The nanobody in this story covers a patch of the ribosomal silencing factor RsfS, from a Chloroflexota bacterium, where a helical stretch lies beside a beta sheet. The surface mixes aromatic, aliphatic and charged side chains, and the starting design meets it with its CDR2 and CDR3 loops. Every structure and binding outcome here comes from computation, with nothing measured in a lab.

Target sequence: MERPRRVKSPRKLPRKAEPQGILDFAHLAIDAVESKKGSAIVLLDVRNLSMFTDYFLICSGESERQIKAIAGGVQEALDTGGLRRLGHEGSAESGWVLLDYGDLMVHIFAPEQRDYYDLEELWKEAPRVVTIQ

Starting nanobody: QVKLEESGGGLVQAGGSLRLSCAASGSINDGFVMGWFRQAPGKEREFVADINLRKGTTYYADSVKGRFTIYRDNYKNTVYLQMNSLKPEDTAVYYCNAKDLYSFIDYWGQGTQVTVSS

Backbone model:
């Protein structure tokens, strides 16, 4: 029952549809990554392959500073949308950050660490829901 | 369901060498990264080196590059850390780690003491 926004008067605009599932949260995270100029964004559907999560969001930042900004942006967007973070691993300094939201795992890599872990090859059978260069 | 057993630690003079071994048993496979962390008294555990079992590629902390070499035995589930040109600051308990890249679950060994005397 999602509708385009409609404006009837100068009062409050219609309320946006709340995120209704983990995929909606994944798209919020993708928007946050893009707003911080993150690149090489891939969303993998692992629901039929993993016993641990439903989706992997994988993206790249070119510097420690950018990785921090991407991680912060994703955390802010998902917190505002009402999705609680369950865990955090790695560091921007190390070139890998994992934000664990349960049914969504967000991986933010420096390019070298992305090639090293090579998760996309490990999960090559997973459908790619989103691919953004 | 992965068990890790370290060996090879001990006391060595500065400039000397040691080789650590980590034998893995259980449900280990090529989807793991295996390696070493270390912890000196009063300090946080720090990364040393690891090897991606599927790709065979390695990664090293800057503090050990050129002195330490990590490699695996292709016939055993065993990973080795060759430590050369040892310094007193390398003194620590060394822990084997295996990270499952499918689940991101970490498995740890019990640790083996390395002591480098001046």
């Amino acid at each position: 029952m999602e509708r385009p926004r409609r404006v009837k008067s100068p009062r409050k605009l219609p309320r946006k549809a709340e995120p209704q599932g983990i995929l909606d949260f994944a798209h919020l995270a993708i928007d946050a990554v893009e707003s911080k100029k993150g690149s090489a964004i891939v969303l993998l559907d692992v629901r039929n392959l993993s016993m641990f999560t439903d989706y992997f969001l994988i993206c790249s930042g070119e510097s420690e500073r950018q990785i921090k900004a991407i991680a912060g942006g994703v955390q802010e967007a998902l917190d505002t949308g009402g999705l609680r973070r369950l865990g955090h691993e790695g560091s921007a300094e190390s070139g890998w950050v994992l934000l664990d939201y349960g049914d969504l795992m967000v991986h933010i890599f420096a390019p070298e660490q992305r090639d090293y872990y090579d998760l996309e090859e490990l999960w090559k059978e997973a459908p790619r829901v989103v691919t953004i260069q | 369901q992965v068990k890790l057993e370290e060996s090879g630690g001990g006391l060595v003079q500065a400039g000397g060498s040691l080789r650590l071994s980590c034998a893995a048993s259980g449900s280990i496979n090529d989807g793991f990264v295996m390696g070493w962390f270390r912890q000196a008294p009063g300090k946080e555990r720090e990364f040393v080196a690891d090897i991606n079992l599927r790709k065979g590629t390695t990664y090293y902390a800057d503090s050990v590059k050129g002195r330490f070499t990590i490699y695996r035995d292709n016939y055993k589930n065993t990973v080795y850390l060759q430590m050369n040109s040892l310094k007193p600051e390398d003194t620590a308990v060394y822990y084997c780690n295996a990270k499952d890249l499918y689940s991101f679950i970490d498995y740890w060994g019990q640790g083996t003491q390395v002591t480098v005397s001046s």

Numbering runs sequentially along each chain, with no antibody scheme. Edits are always on the binder, and each candidate is built on, and compared with, the running best.

## Candidate 1: positions 50 and 99

Q: What happens with D50L in CDR2 and K99H in CDR3?

A: The candidate is predicted to bind far worse, with no reliable pose. D50 hydrogen-bonds to target Y116, and K99 forms a salt bridge with target E89. Leucine's side chain cannot hydrogen-bond, and histidine is shorter than lysine and mostly uncharged, so either edit could be responsible.

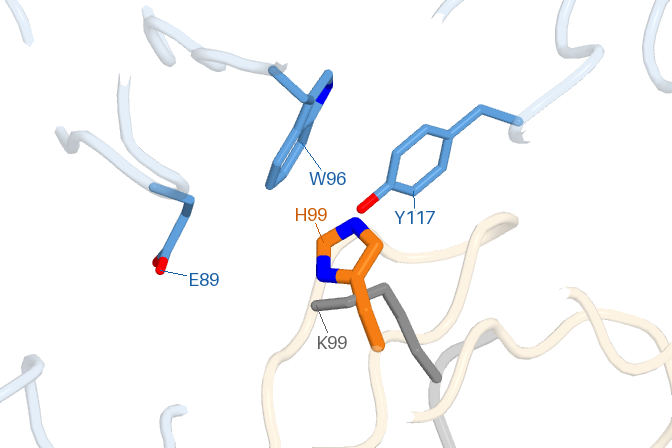
K99H near target E89, W96 and Y117, with the old side chain gray, the new one orange and target residues blue. Here and below, any dashes link polar atoms that lie close in one sampled model; the text goes by what most predictions agree on, which may be fewer bonds.

## Candidate 2: positions 52 and 106

Q: How do N52F in CDR2 and D106Y in CDR3 fare?

A: They bring a large predicted loss. F52 lies against target Y116 and Y117 but gives up asparagine's hydrogen bond to that Y116 backbone. Y106 replaces an awkward like-charge pairing with packing on target E89 and L98. The binder also shifts, and its R54 loses hold of target D118, which may outweigh the new packing.

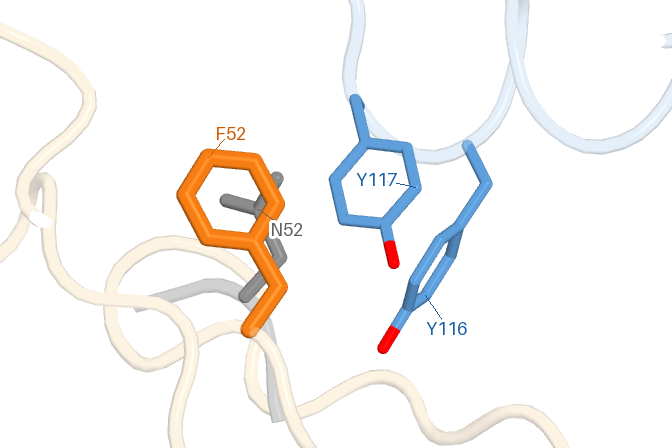
N52F beside target Y116 and Y117.

## Candidate 3: positions 102 and 104

Q: What do the CDR3 edits Y102T and F104K do?

A: The modelled interaction gets much weaker, and no pose can be trusted. Y102 normally rests on target L122 and W123, and F104 on target W96, L98, H107 and L119. Shortening one side chain and putting a charge on the other probably suits this greasy surface poorly.

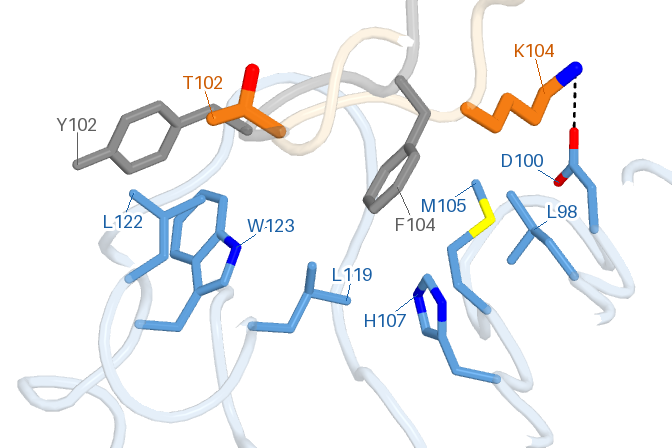
F104K and Y102T near target L98, H107, L119, L122 and W123.

## Candidate 4: positions 101 and 104

Q: What about L101V and F104G, both in CDR3?

A: The predicted loss is large, and the complex has no dependable pose. L101 contacts target Y117 and L119, next to the patch under binder F104. Valine has less reach and glycine has no side chain, so the pair likely leaves hydrophobic surface uncovered.

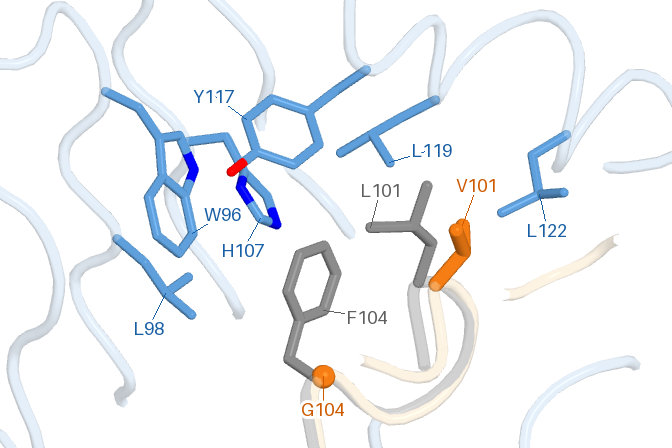
F104G and L101V, laid onto the earlier pose, near target W96, L98, H107, Y117 and L119.

## Candidate 5: positions 31 and 104

Q: Where does G31A in CDR1, together with F104Y, lead?

A: This version is predicted to bind worse. A31 only grazes target L122, where glycine had no steady contact. Y104 keeps phenylalanine's packing, reaches target F56 and hydrogen-bonds to target H107, but binder K99 loses its salt bridge. That loss, or the cost of burying a hydroxyl, may offset the additions.

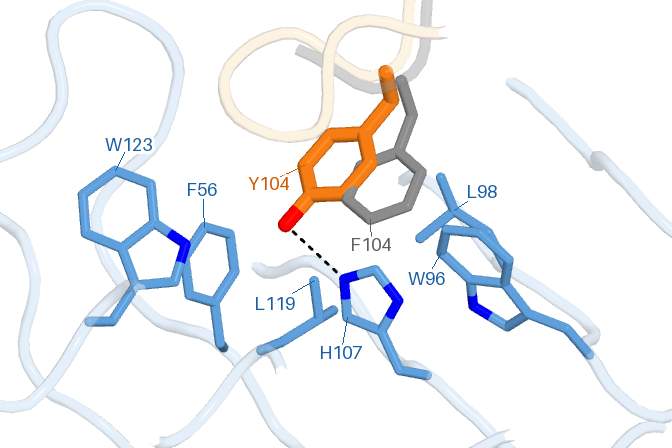
F104Y among target F56, W96, L98 and H107, with the old binder laid onto the new pose.

## Candidate 6: positions 99 and 104

Q: What comes of K99L and F104L?

A: The modelled interaction gets stronger, and both edits enter the running best. The pose shifts, and L99 trades the salt bridge with target E89 for packing on target R3 and W96. L104 touches less of the hydrophobic patch than phenylalanine did, keeping target W96 and H107, but forms a backbone-to-backbone hydrogen bond with target R6. Together, the leucines seem to let CDR3 engage the target's N-terminal tail.

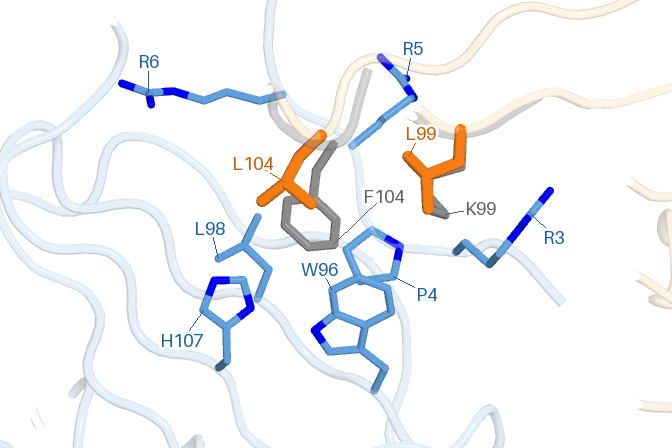
F104L and K99L near target R3, R6, W96 and H107, with the old binder laid onto the new pose.

## Candidate 7: positions 59 and 101

Q: How does Y59F in CDR2 do alongside L101E?

A: The result is a predicted loss. F59 still leans on target E112 and Y116 and adds target M1, but lacks the hydroxyl that bonded to target Q113. At 101, glutamate leaves target W96 for Y117 and stays against L119. A missing hydrogen bond and a charge in nonpolar surroundings are both plausible costs.

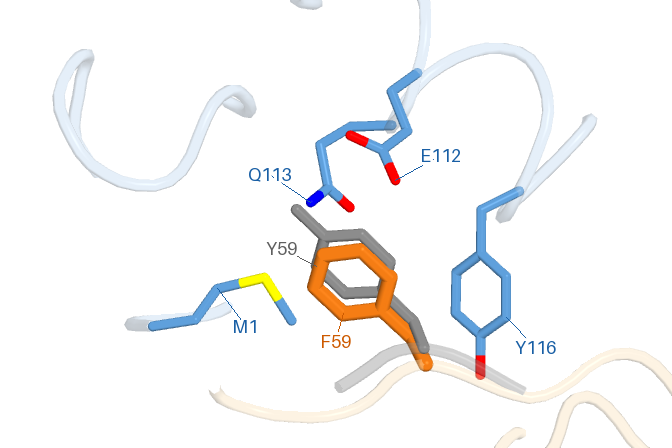
Y59F near target M1, E112, Q113 and Y116.

## Candidate 8: positions 101 and 102

Q: What is the effect of L101Q with Y102G?

A: Predicted binding is far worse, and no convincing pose emerges. In the running best, L101 covers target W96 and L119, while Y102 covers target L122 and W123. Making one polar and deleting the other's side chain probably strips away too much hydrophobic contact.

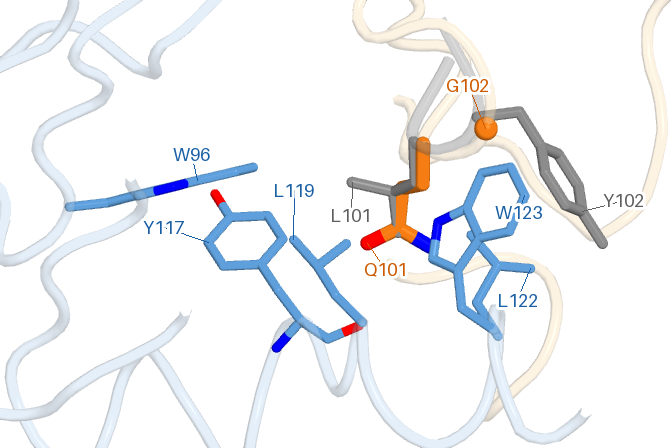
L101Q and Y102G near target W96, L119, L122 and W123.

## Candidate 9: positions 31 and 101

Q: And G31H with L101Y?

A: The modelled interaction weakens sharply, leaving the pose uncertain. G31 only brushes target L122, and L101 fits against target W96 and L119. Both replacements add a ring, so crowding is possible, though without a pose it cannot be traced to either site.

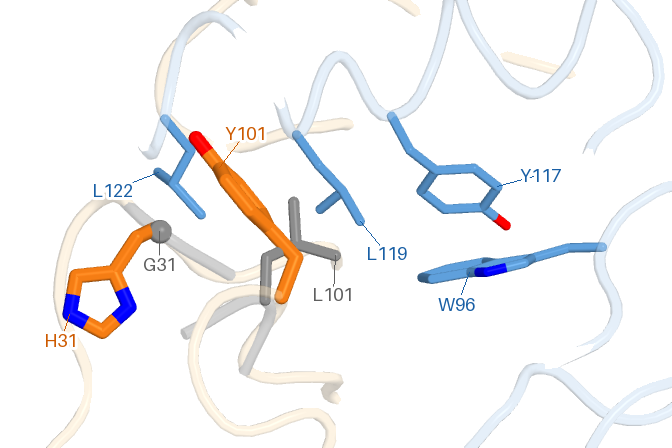
L101Y and G31H, laid onto the earlier pose, near target W96, Y117, L119 and L122.

## Candidate 10: positions 102 and 106

Q: What do Y102K and D106T change?

A: Predicted binding stays about level, so neither edit is kept. K102 lies on target L122 and W123 as tyrosine did, and T106 still meets target R5. Lysine's long hydrocarbon stem can apparently stand in for the ring, which the short threonine and glycine tried at 102 are unlikely to manage.

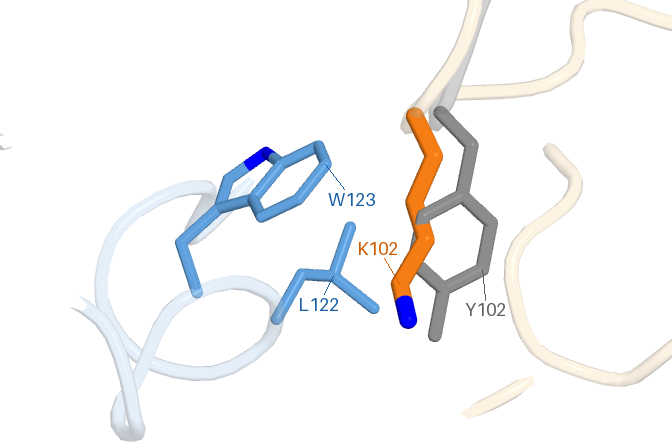
Y102K against target L122 and W123.

## Candidate 11: positions 101 and 107

Q: How does the design take L101P and Y107I in CDR3?

A: It is predicted to bind much worse, without a credible pose. Binder Y107 has no lasting target contact, so suspicion falls on proline, which restricts the backbone and lacks leucine's reach toward target W96 and L119. An indirect effect of Y107I on the loop remains possible.

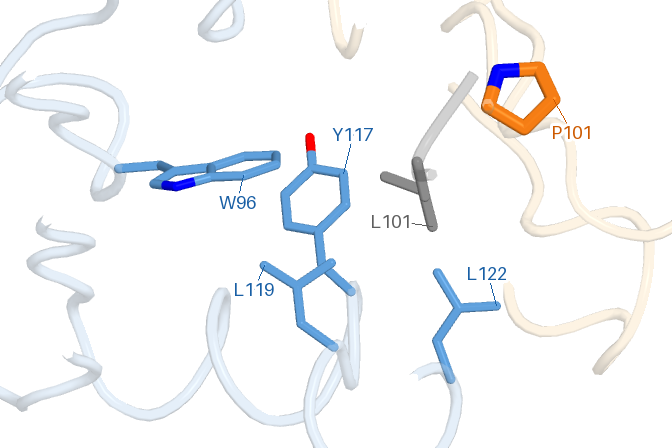
L101P, laid onto the earlier pose, near target W96, Y117 and L119.

## Candidate 12: positions 99 and 105

Q: What follows from L99T and I105N in CDR3?

A: A large predicted loss follows. L99 packs against target R3 and W96, whereas T99 hardly reaches R3 and loses W96. N105 replaces isoleucine's packing on target K8 with contact to V7 and hydrogen bonds to the target backbone at R6 and K8. Those bonds apparently cannot repay the lost nonpolar contact.

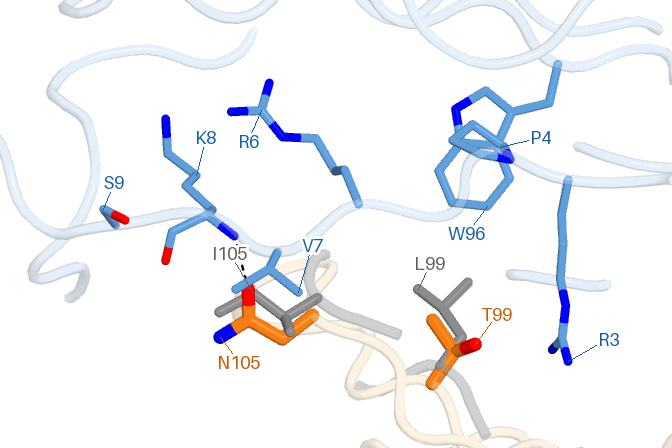
I105N and L99T near target R3, R6, V7, K8 and W96.

## Candidate 13: positions 99 and 104

Q: What if L99M is paired with L104F, the starting residue there?

A: The modelled interaction gets weaker. M99 keeps target W96 but lets go of R3. F104 spreads over more of the target, including F56, M105 and L119, yet the backbone bond to target R6 disappears. Holding the tail may matter more here than broad packing.

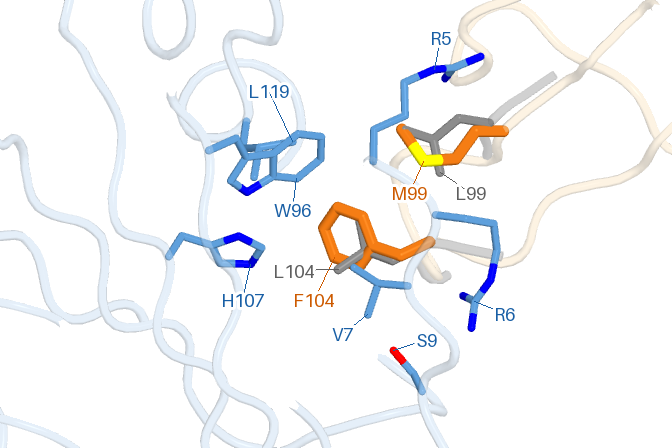
L104F and L99M near target R6, V7, W96, H107 and L119.

## Candidate 14: positions 59 and 106

Q: How do Y59Q and D106N turn out?

A: They give a predicted gain, and both join the running best. Q59 gives up tyrosine's contact with target E112, but keeps the packing on Y116 and the hydrogen bond to Q113, and adds one to target Y117. N106 sits against target R5 just as aspartate did. Glutamine's amide, which both donates and accepts hydrogen bonds, is the likelier explanation, though it is not tested alone.

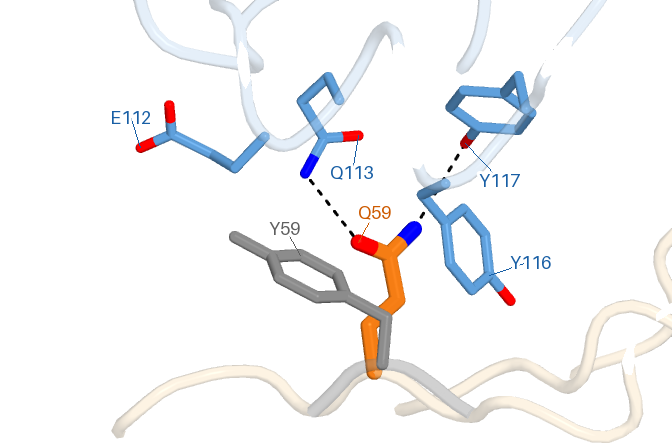
Y59Q near target E112, Q113, Y116 and Y117.

## Candidate 15: positions 105 and 106

Q: What is the result of I105M with N106Y?

A: The prediction is essentially unchanged, and the running best stands. M105 rests on target K8, which isoleucine now only skims, and Y106 contacts target R6 in place of R5. This edge of the interface seems to accept varied side chains.

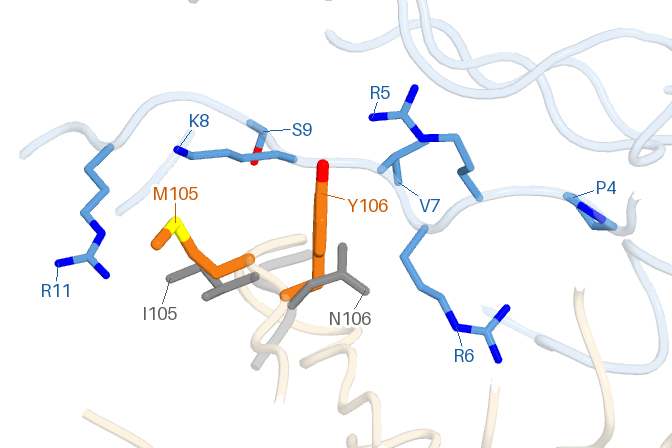
N106Y and I105M along target R5, R6, V7 and K8.

## Candidate 16: positions 99 and 106

Q: Do L99I and N106L make a difference?

A: Predicted binding holds about steady, and the edits are dropped. I99 preserves leucine's contact with target W96 and adds R5, which L106 touches as asparagine did. Binder R54 exchanges its salt bridge with target D118 for a hydrogen bond to the target's Y117 backbone. Isoleucine looks a fair substitute at 99, being similar in size and greasiness.

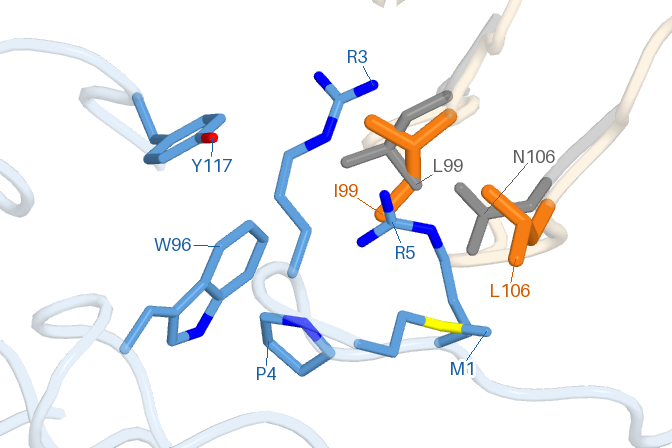
L99I and N106L near target R3, R5 and W96.

## Candidate 17: positions 52 and 106

Q: What happens with N52Y and N106D, a return to the starting aspartate?

A: The candidate is predicted to bind better and becomes the running best. D106 adds a salt bridge to its packing on target R5. Y52 keeps the packing and one backbone-mediated bond with target Y116, while losing asparagine's other bond there. Binder R54 switches from target D118 to E121, though it also nears the like-charged K124. The new charge pairs may help, but the contacts do not settle why a ring at 52 is accepted here when the N52F candidate lost ground: both partner edit and background differ.

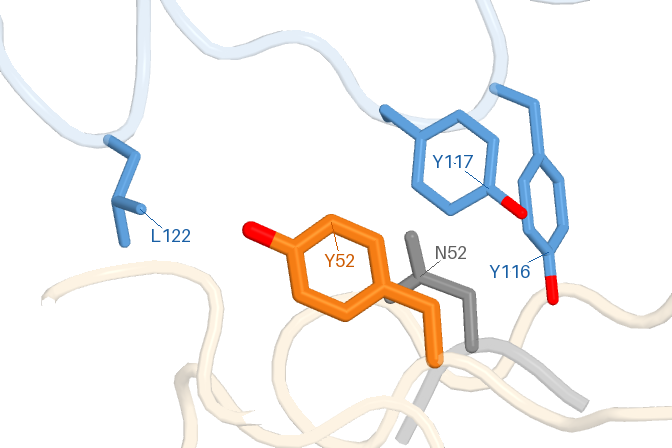
N52Y near target Y116, Y117 and L122.

## What the target asks for

Candidate 17 is the overall best, carrying N52Y, Y59Q, K99L and F104L. It has a confidently modelled interface and is predicted to bind far better than the start.

Final nanobody: QVKLEESGGGLVQAGGSLRLSCAASGSINDGFVMGWFRQAPGKEREFVADIYLRKGTTQYADSVKGRFTIYRDNYKNTVYLQMNSLKPEDTAVYYCNALDLYSLIDYWGQGTQVTVSS

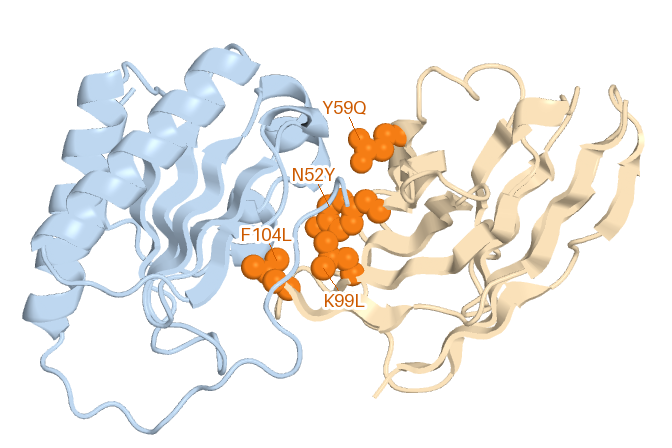
The final complex, with the target pale blue, the binder pale orange and side chains that differ from the start as orange spheres.

Edits always come in pairs, so each position's preference is an inference. The predictions favor a hydrophobic CDR3 core: leucine or isoleucine at 99 against target W96, leucine at 101 against target W96, Y117 and L119, and a long or aromatic side chain at 102 over target L122 and W123. At 104 they favor leucine, paired with leucine at 99, in a pose where its backbone bonds to target R6.

Around that core, they favor polar partners. Binder D50, Y52 and T57 gather around target Y116, Q59 hydrogen-bonds to target Q113 and Y117, and R54 and K55 pair with target E121 and D118. The target's basic tail meets acids, with its R3 pairing with binder D50 and its R5 with binder D106, although 106 tolerates much else.

The predictions argue against shrinking the core side chains, replacing L101, or putting a charge at 104. They also give no reason to chase contacts for their own sake, since several candidates add packing or hydrogen bonds and are still predicted to bind worse.